# Mutating a minibinder against Ectocarpus profilin

The target is profilin from Ectocarpus.

Target sequence: MSGWNAYVDTQLVATGAVCQAGIFGKADMQCYANAGDFQLRGYNTAVTGDDGVERDTAINEAADMLGFVTSGTKAATGWRMNGTKYVVLRELEGPVLYLKRTKGSACFACTNTLVIVGVFDDEACKEHHPSSTAGALACNKAVEDLAEYLRSAGY

Starting binder: MTLAEKNVRVAYKVLRYVKAGELTPEQGAGFIFDALFQDMTEEQRRAKREMEERVSRLPLEEAIRELEAFIEEVDRRNRQ

The two are predicted to dock like this:
């Protein structure tokens, strides 16, 4: 049995700045670890096109994320994880994405074989990180540190 | 609940992974230290390596008892 959940629990959740997290295989987006019921989901939602028209659009978050790690192209429907849409604030080498939503944030990071995601939420994380700015930074740091460690360990 | 108390709960969760056979005791010791000590001193890193080595040589049940006793000791110190 893999110990992937221990990485999420001890390196992300234990910081107090990460309320949801996941580790996925980069090749297929298979979930190896989860905290906070973080899932890549499928659903229909209204998406406003470039022409300003809203259309009911099928979203497959895993397929979109797989497309990004394969080709570098982000889905036109937006960056979506666990049913929530994020704004990509920054893209760094790795790739690493800093992501923002209403009253929360997230960090996405890749290794050679893995995808790691950590989610900060103002309400869920307020007990230990009442500052949204500091909490988001702590979440980003935790995800990036774990990614760097896993890279050094051969993943 | 304090972060220290939350981290003790995470350490016990790691111990459950060891009891379930999802981690070796050596892996469990390392993760337990990571949960309990977020920015380790060099002394703590050495203690982590020493615990990993010690529990790797013990029968499983004895290793589990040692890890549990360690979590309990840290928890007790945190409450002082």
């Amino acid at each position: 049995m893999s110990g992937w959940n221990a990485y999420v629990d001890t390196q992300l959740v234990a910081t107090g700045a990460v309320c949801q997290a996941g580790i996925f295989g980069k090749a297929d987006m298979q979930c190896y670890a989860n905290a906070g019921d973080f899932q890549l989901r499928g659903y229909n939602t209204a998406v406003t096109g470039d022409d300003g028209v809203e259309r009911d659009t099928a979203i497959n978050e895993a397929a979109d994320m797989l497309g990004f790690v394969t080709s570098g192209t982000k889905a036109a429907t937006g960056w979506r994880m666990n049913g929530t849409k994020y704004v990509v604030l920054r893209e760094l080498e790795g790739p690493v994405l800093y992501l923002k939503r209403t009253k929360g944030s997230a960090c996405f990071a890749c290794t050679n074989t893995l995808v790691i995601v950590g989610v900060f939420d103002d309400e869920a994380c307020k007990e230990h990180h009442p500052s949204s700015t500091a909490g988001a930074l702590a979440c980003n740091k935790a995800v990036e540190d774990l990614a760097e460690y896993l890279r050094s360990a051969g993943y | 609940m304090t972060l220290a108390e939350k981290n003790v709960r995470v350490a016990y969760k790691v111990l459950r992974y060891v009891k379930a056979g999802e981690l070796t005791p050596e892996q469990g010791a390392g993760f337990i230290f990571d949960a309990l000590f977020q920015d380790m001193t060099e002394e703590q890193r050495r203690a982590k390596r020493e615990m990993e080595e010690r529990v790797s040589r013990l029968p499983l049940e004895e290793a589990i008892r040692e890890l549990e006793a360690f979590i309990e000791e840290v928890d007790r110190r945190n409450r002082q």

Every structure and outcome here reflects a computational model's view of the interface, not a laboratory measurement.

## 1. V14A/E22S

Binder V14 grazes target T10, and binder E22 rests against target M1. When V14A/E22S is applied, contact with the target should weaken greatly, according to the prediction.

The mutant cannot be placed reliably. Both side chains shrink, so lost packing is plausible, but their effects cannot be separated. The starting design remains the incumbent, the best so far.

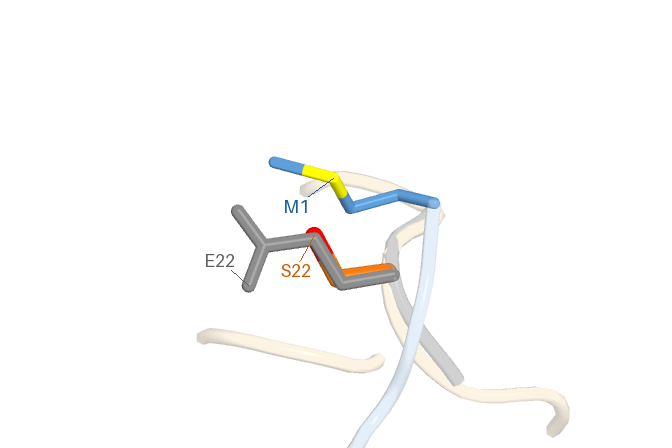
E22S is overlaid on the earlier pose near target M1, with the old side chain gray, the new one orange and the target blue. Each close-up shows one of several predicted models, with close polar atoms joined by dashes; the description keeps to bonds found in a majority of the models.

## 2. E22T/F31I/A35Y

Binder E22 meets target M1. On the binder's second helix, F31 covers target A6, Y7 and T10, while A35 sits against target T10. Predicted binding after E22T/F31I/A35Y is much weaker.

No dependable complex emerges, and the incumbent stays. Isoleucine may fail to replace the broad ring, or tyrosine may crowd a space suited to alanine.

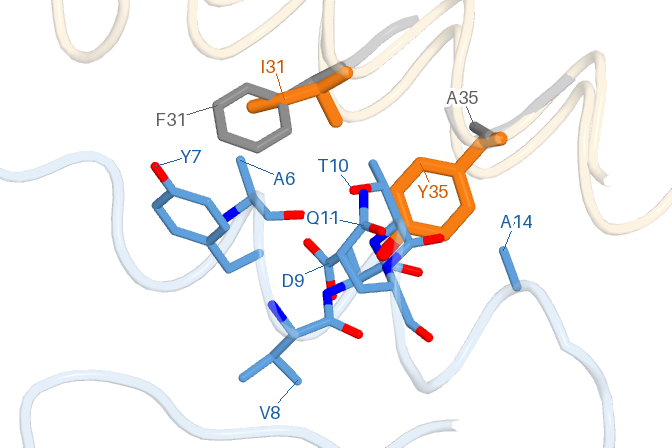
F31I and A35Y are overlaid on the earlier pose near target A6, Y7 and T10.

## 3. T2S/L23I/Q38R

In the binder's loops, T2 brushes target H128, L23 leans on target A6, and Q38 contacts target A14. For T2S/L23I/Q38R, the computed call is better.

Binder R38 hydrogen-bonds to the target's T10 backbone. Binder S2 skims target E127 and H128, binder I23 only grazes target G3, and binder N7 loses its packing against target A14. Arginine's reach may explain the gain, though this mutant does not isolate it. All three mutations carry forward.

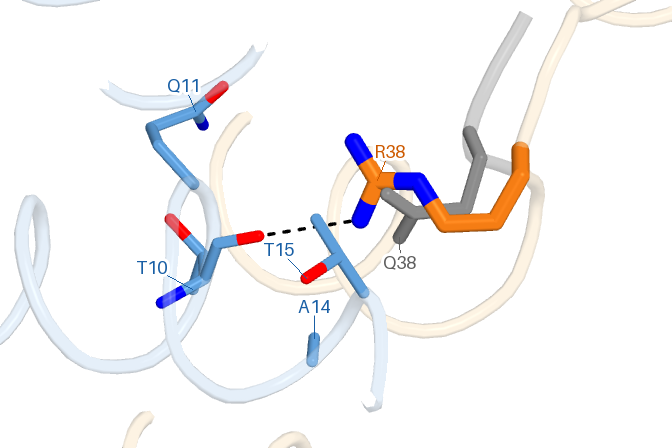
Q38R is shown with target T10, Q11, A14 and T15.

## 4. V10P/A35D

Binder V10, in the first helix, lies against target D9, T10 and A14, and binder A35 also meets target T10. Our model suggests that V10P/A35D severely hinders recognition of the target.

There is no trustworthy arrangement to inspect. Proline disrupts helices and aspartate is costly to bury, so either could be responsible. Neither is kept.

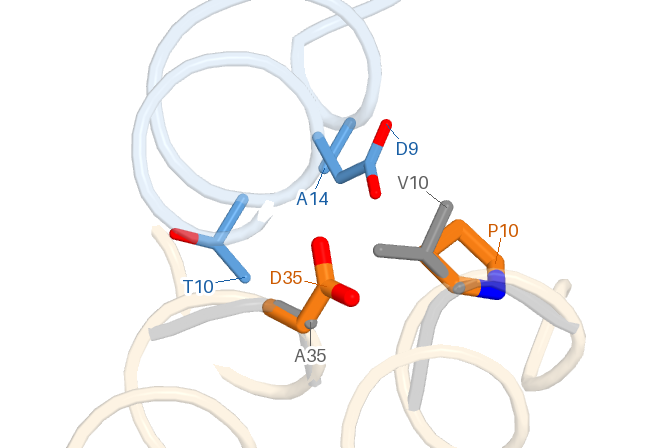
V10P/A35D is overlaid on the earlier pose near target D9, T10 and A14.

## 5. S2T/I23L

Binder S2 lightly touches target E127 and H128, as binder I23 does target G3. If you make S2T/I23L in this binder, predicted binding goes up.

Binder T2 keeps the same faint contacts and L23 adds a brush with target A6, which hardly explains the gain. This new incumbent differs from the start only by Q38R, so the net improvement so far belongs to that mutation.

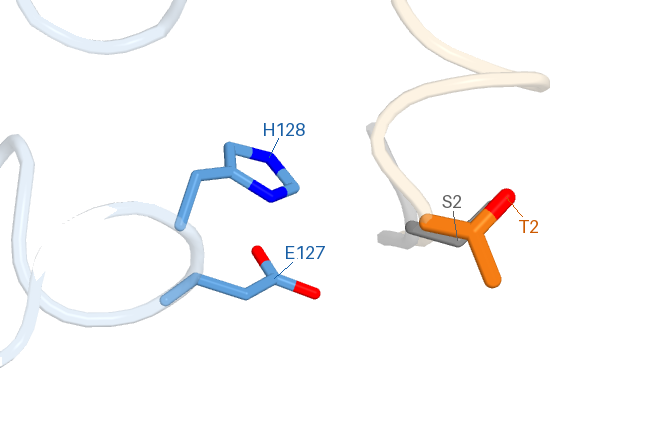
S2T is shown with target E127 and H128.

## 6. E22Q

Binder E22 now just reaches target S2 and G3. When E22Q is applied, contact with the target is expected to persist about unchanged.

Binder Q22 nestles against target S2 and hydrogen-bonds to it through its own backbone, while binder R38 gains packing against target A14. These additions bring no clear benefit, and the charge at binder position 22 seems dispensable. The incumbent stays.

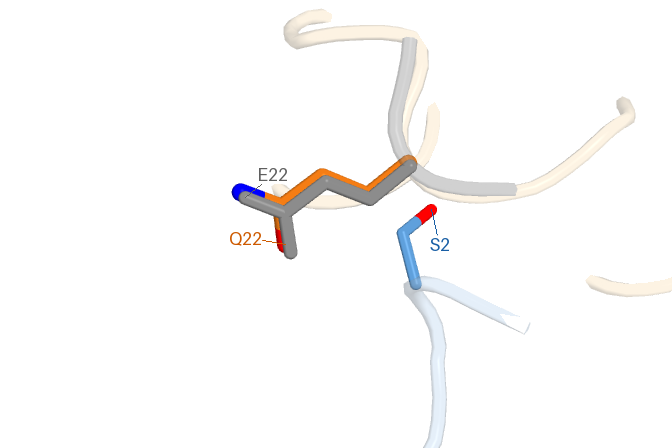
E22Q is shown with target S2.

## 7. N7W/Y17H

On the binder's first helix, N7 grazes target A14, while Y17 lies across target N5 and A6 and hydrogen-bonds to target D9. Modelled binding after N7W/Y17H is far weaker.

The mutant finds no convincing position and is dropped. Histidine may be too short to replace tyrosine's hydrogen bond, and tryptophan may be too bulky.

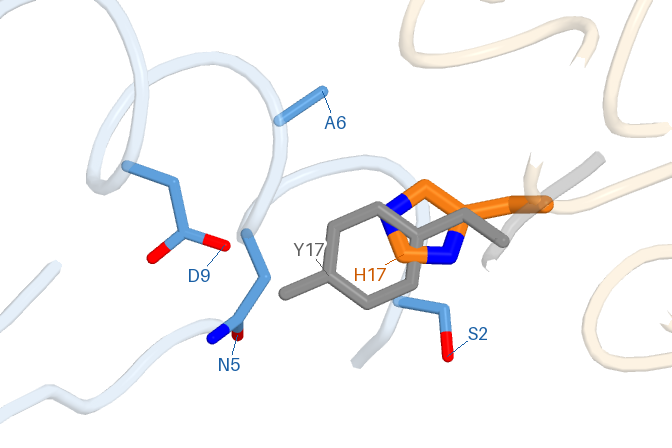
Y17H is shown with target S2, N5, A6 and D9.

## 8. M1K/K6Y/Y17K

The binder's M1 backbone hydrogen-bonds to target E127, its first-helix K6 contacts target V13, and its Y17 engages target N5, A6 and D9. For M1K/K6Y/Y17K, the predicted call is far worse.

The complex is too uncertain to read. Lysine could in principle pair with target D9, but it lacks tyrosine's flat packing surface. The other mutations may also contribute, and none is retained.

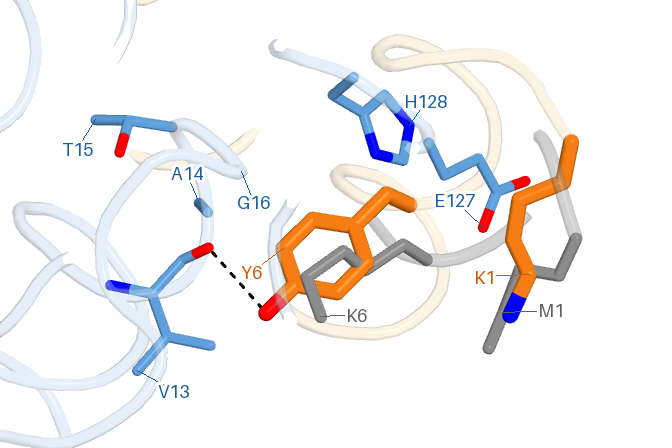
K6Y and M1K are shown with target V13, A14, E127 and H128.

## 9. K6L

Binder K6 rests its long, charged side chain against target V13. Our model suggests that K6L enhances recognition of the target.

Binder L6 instead packs against target A14 and H128, and binder R38 also gains packing with target A14. A compact hydrophobic side chain probably suits the alanine methyl and histidine ring better than flexible lysine does. This mutant becomes the incumbent.

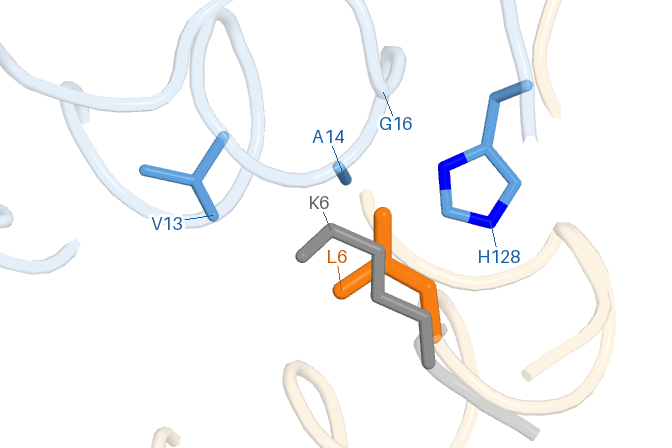
K6L is shown with target V13, A14, G16 and H128.

## 10. L3H/V14I

In the binder's first helix, L3 leans on target H128 and V14 skims target T10. If you make L3H/V14I in this binder, computed binding goes down.

Binder H3 hydrogen-bonds to the target's A14 backbone and contacts target T15 and H128, while binder I14 meets target A6 and T10. These richer contacts do not explain the decline, although stripping water from histidine could carry a cost. The incumbent stands.

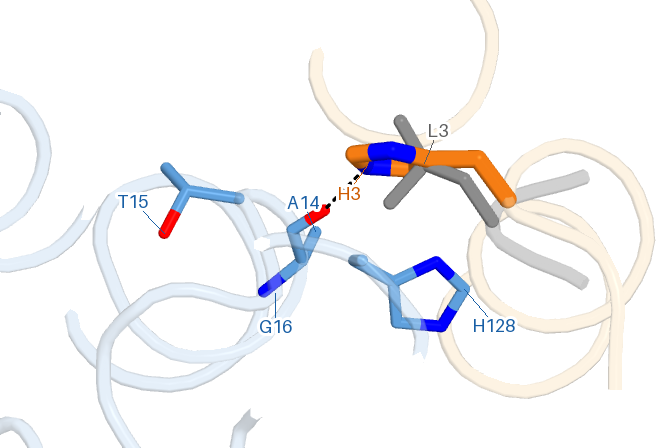
L3H is shown with target A14, T15, G16 and H128.

## 11. L23I

Binder L23 makes glancing contact with target G3 and A6. When L23I is applied, modelled contact with the target should hold at about the same strength.

Binder I23 brushes only target G3, so this peripheral position apparently accepts either isomer. That hints that S2T mattered more in mutant 5, though the background differs. The incumbent keeps leucine.

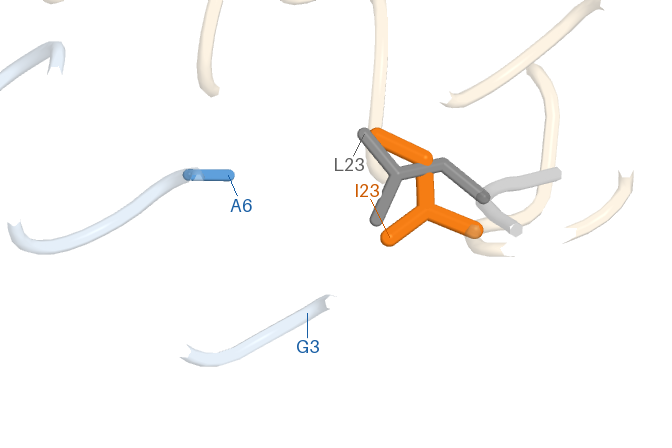
L23I is shown with target G3 and A6.

## 12. N7D/Y17V

Binder N7 just reaches target A14, while binder Y17 covers target N5 and A6 and hydrogen-bonds to target D9. Predicted binding after N7D/Y17V is much weaker.

The binder shifts. Its D7 has no stable partner, and its V17 contacts target A6 and T10 without the hydrogen bond. Binder M1, V14 and L23 gain packing, but binder M1 loses its backbone bonds to target E127 and H128, and binder L3 no longer packs against target H128. The new packing apparently cannot replace the lost anchors. Both mutations are discarded.

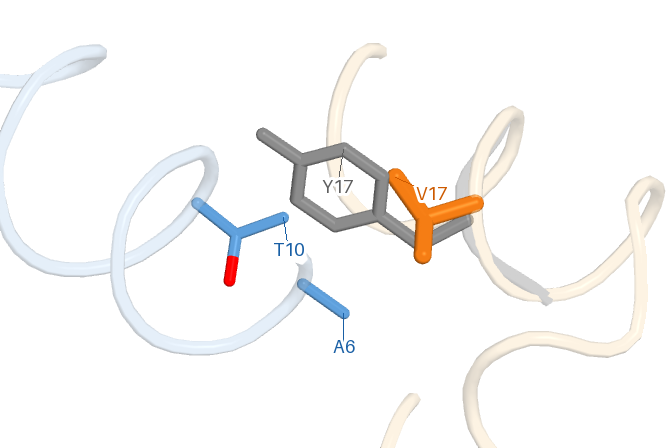
Y17V is shown with target A6 and T10, with the old binder overlaid on the new pose.

## 13. Y17L/F31Y/R38L

Binder Y17 engages target N5, A6 and D9, and binder F31 covers target A6, Y7 and T10. Binder R38 rests on target A14 and hydrogen-bonds to its backbone. For Y17L/F31Y/R38L, the computed call is far worse.

No reliable placement results, so the incumbent stays. Neither leucine can form a side-chain hydrogen bond, and the added hydroxyl may fit poorly, but the causes cannot be untangled.

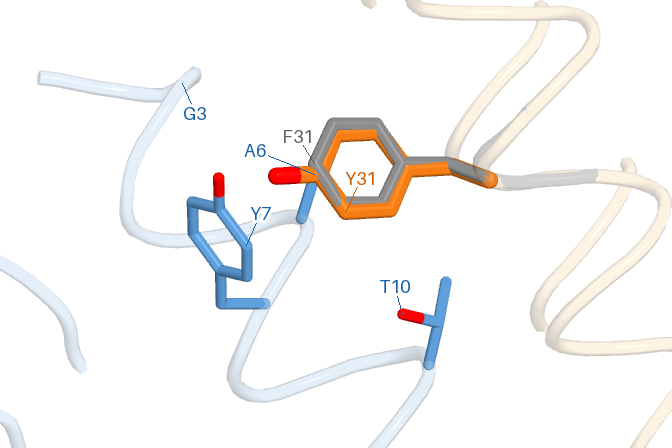
F31Y is overlaid on the earlier pose near target G3, A6, Y7 and T10.

## 14. Y17F

Binder Y17 sets its ring against target N5 and A6 and offers its hydroxyl to target D9. Our model suggests that Y17F strongly hinders recognition of the target.

Binder F17 lands on a different patch, target V87, K100 and R101, and binder E22 loses its packing with target S2. Since only the hydroxyl is removed, its hydrogen bond probably helps hold the binder at the original site. Tyrosine stays.

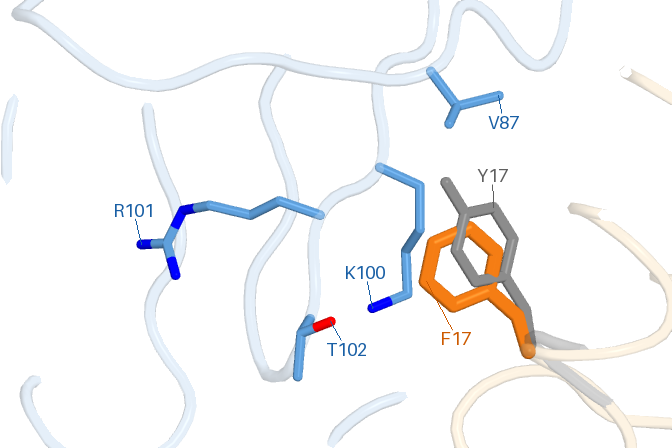
Y17F is shown with target V87, K100 and R101, with the old binder overlaid on the new pose.

## 15. M1F

Binder M1 hydrogen-bonds through its backbone to target E127 and H128. If you make M1F in this binder, predicted binding roughly stays put.

Binder F1 preserves those bonds and adds packing against target H128. The backbone seems to do the main work here, leaving the side chain some freedom. The incumbent is unchanged.

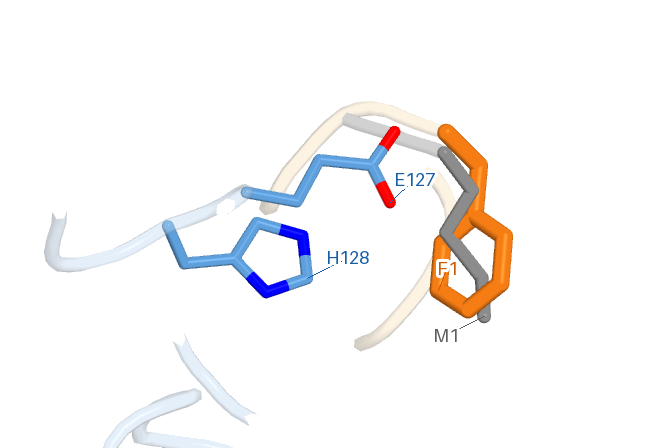
M1F is shown with target E127 and H128.

## 16. L6Y/Y17M/E22Q

Binder L6 contacts target A14 and H128, binder Y17 engages target N5, A6 and D9, and binder E22 touches and hydrogen-bonds to target S2. When L6Y/Y17M/E22Q is applied, contact with the target is expected to weaken sharply.

Packing survives and even extends, with binder Y6 adding target V13 and binder D34 settling against target Q11. However, binder M17 and Q22 lack their predecessors' hydrogen bonds. Given Y17F, losing the bond to target D9 is the likeliest cause, though it is not isolated here. The incumbent stays.

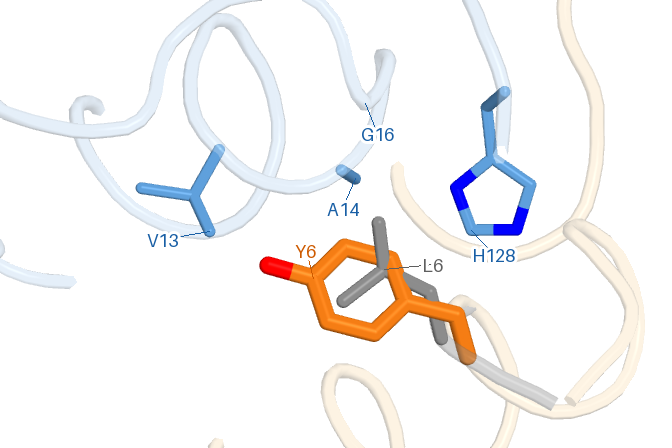
L6Y is shown with target V13, A14, G16 and H128.

## What this target wants

The best design is the start plus K6L/Q38R. It is predicted to bind far better than the start, with a confidently modelled interface.

Final binder: MTLAELNVRVAYKVLRYVKAGELTPEQGAGFIFDALFRDMTEEQRRAKREMEERVSRLPLEEAIRELEAFIEEVDRRNRQ

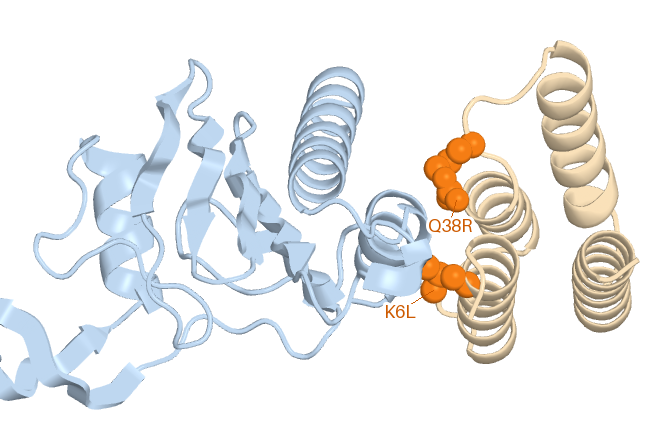
The final complex shows the target in pale blue and the binder in pale orange, with the K6L and Q38R side chains as orange spheres.

The predictions favor a binder that covers the target's N-terminal helix and reaches target E127 and H128. The clearest preference is tyrosine at binder position 17, supplying a ring for target N5 and A6 and a hydroxyl for target D9. Leucine is favored at binder position 6, against target A14 and H128. So is arginine at binder position 38, probably because it can reach the target's backbone to donate a hydrogen bond.

Binder L3, V10, F31 and A35 provide nonpolar packing that seems worth keeping, although each is mutated only alongside other positions. Binder K13 forms a salt bridge with target D9, and binder D34 hydrogen-bonds to target Q11, but neither is tested. Binder positions 1, 22 and 23 tolerate phenylalanine, glutamine and isoleucine, respectively.

Above all, the predictions argue against replacing binder Y17. More tentatively, they disfavor proline in the first helix and bulk or charge at binder position 35. Extra contacts alone do not reliably improve predicted binding, especially when an anchoring hydrogen bond is lost.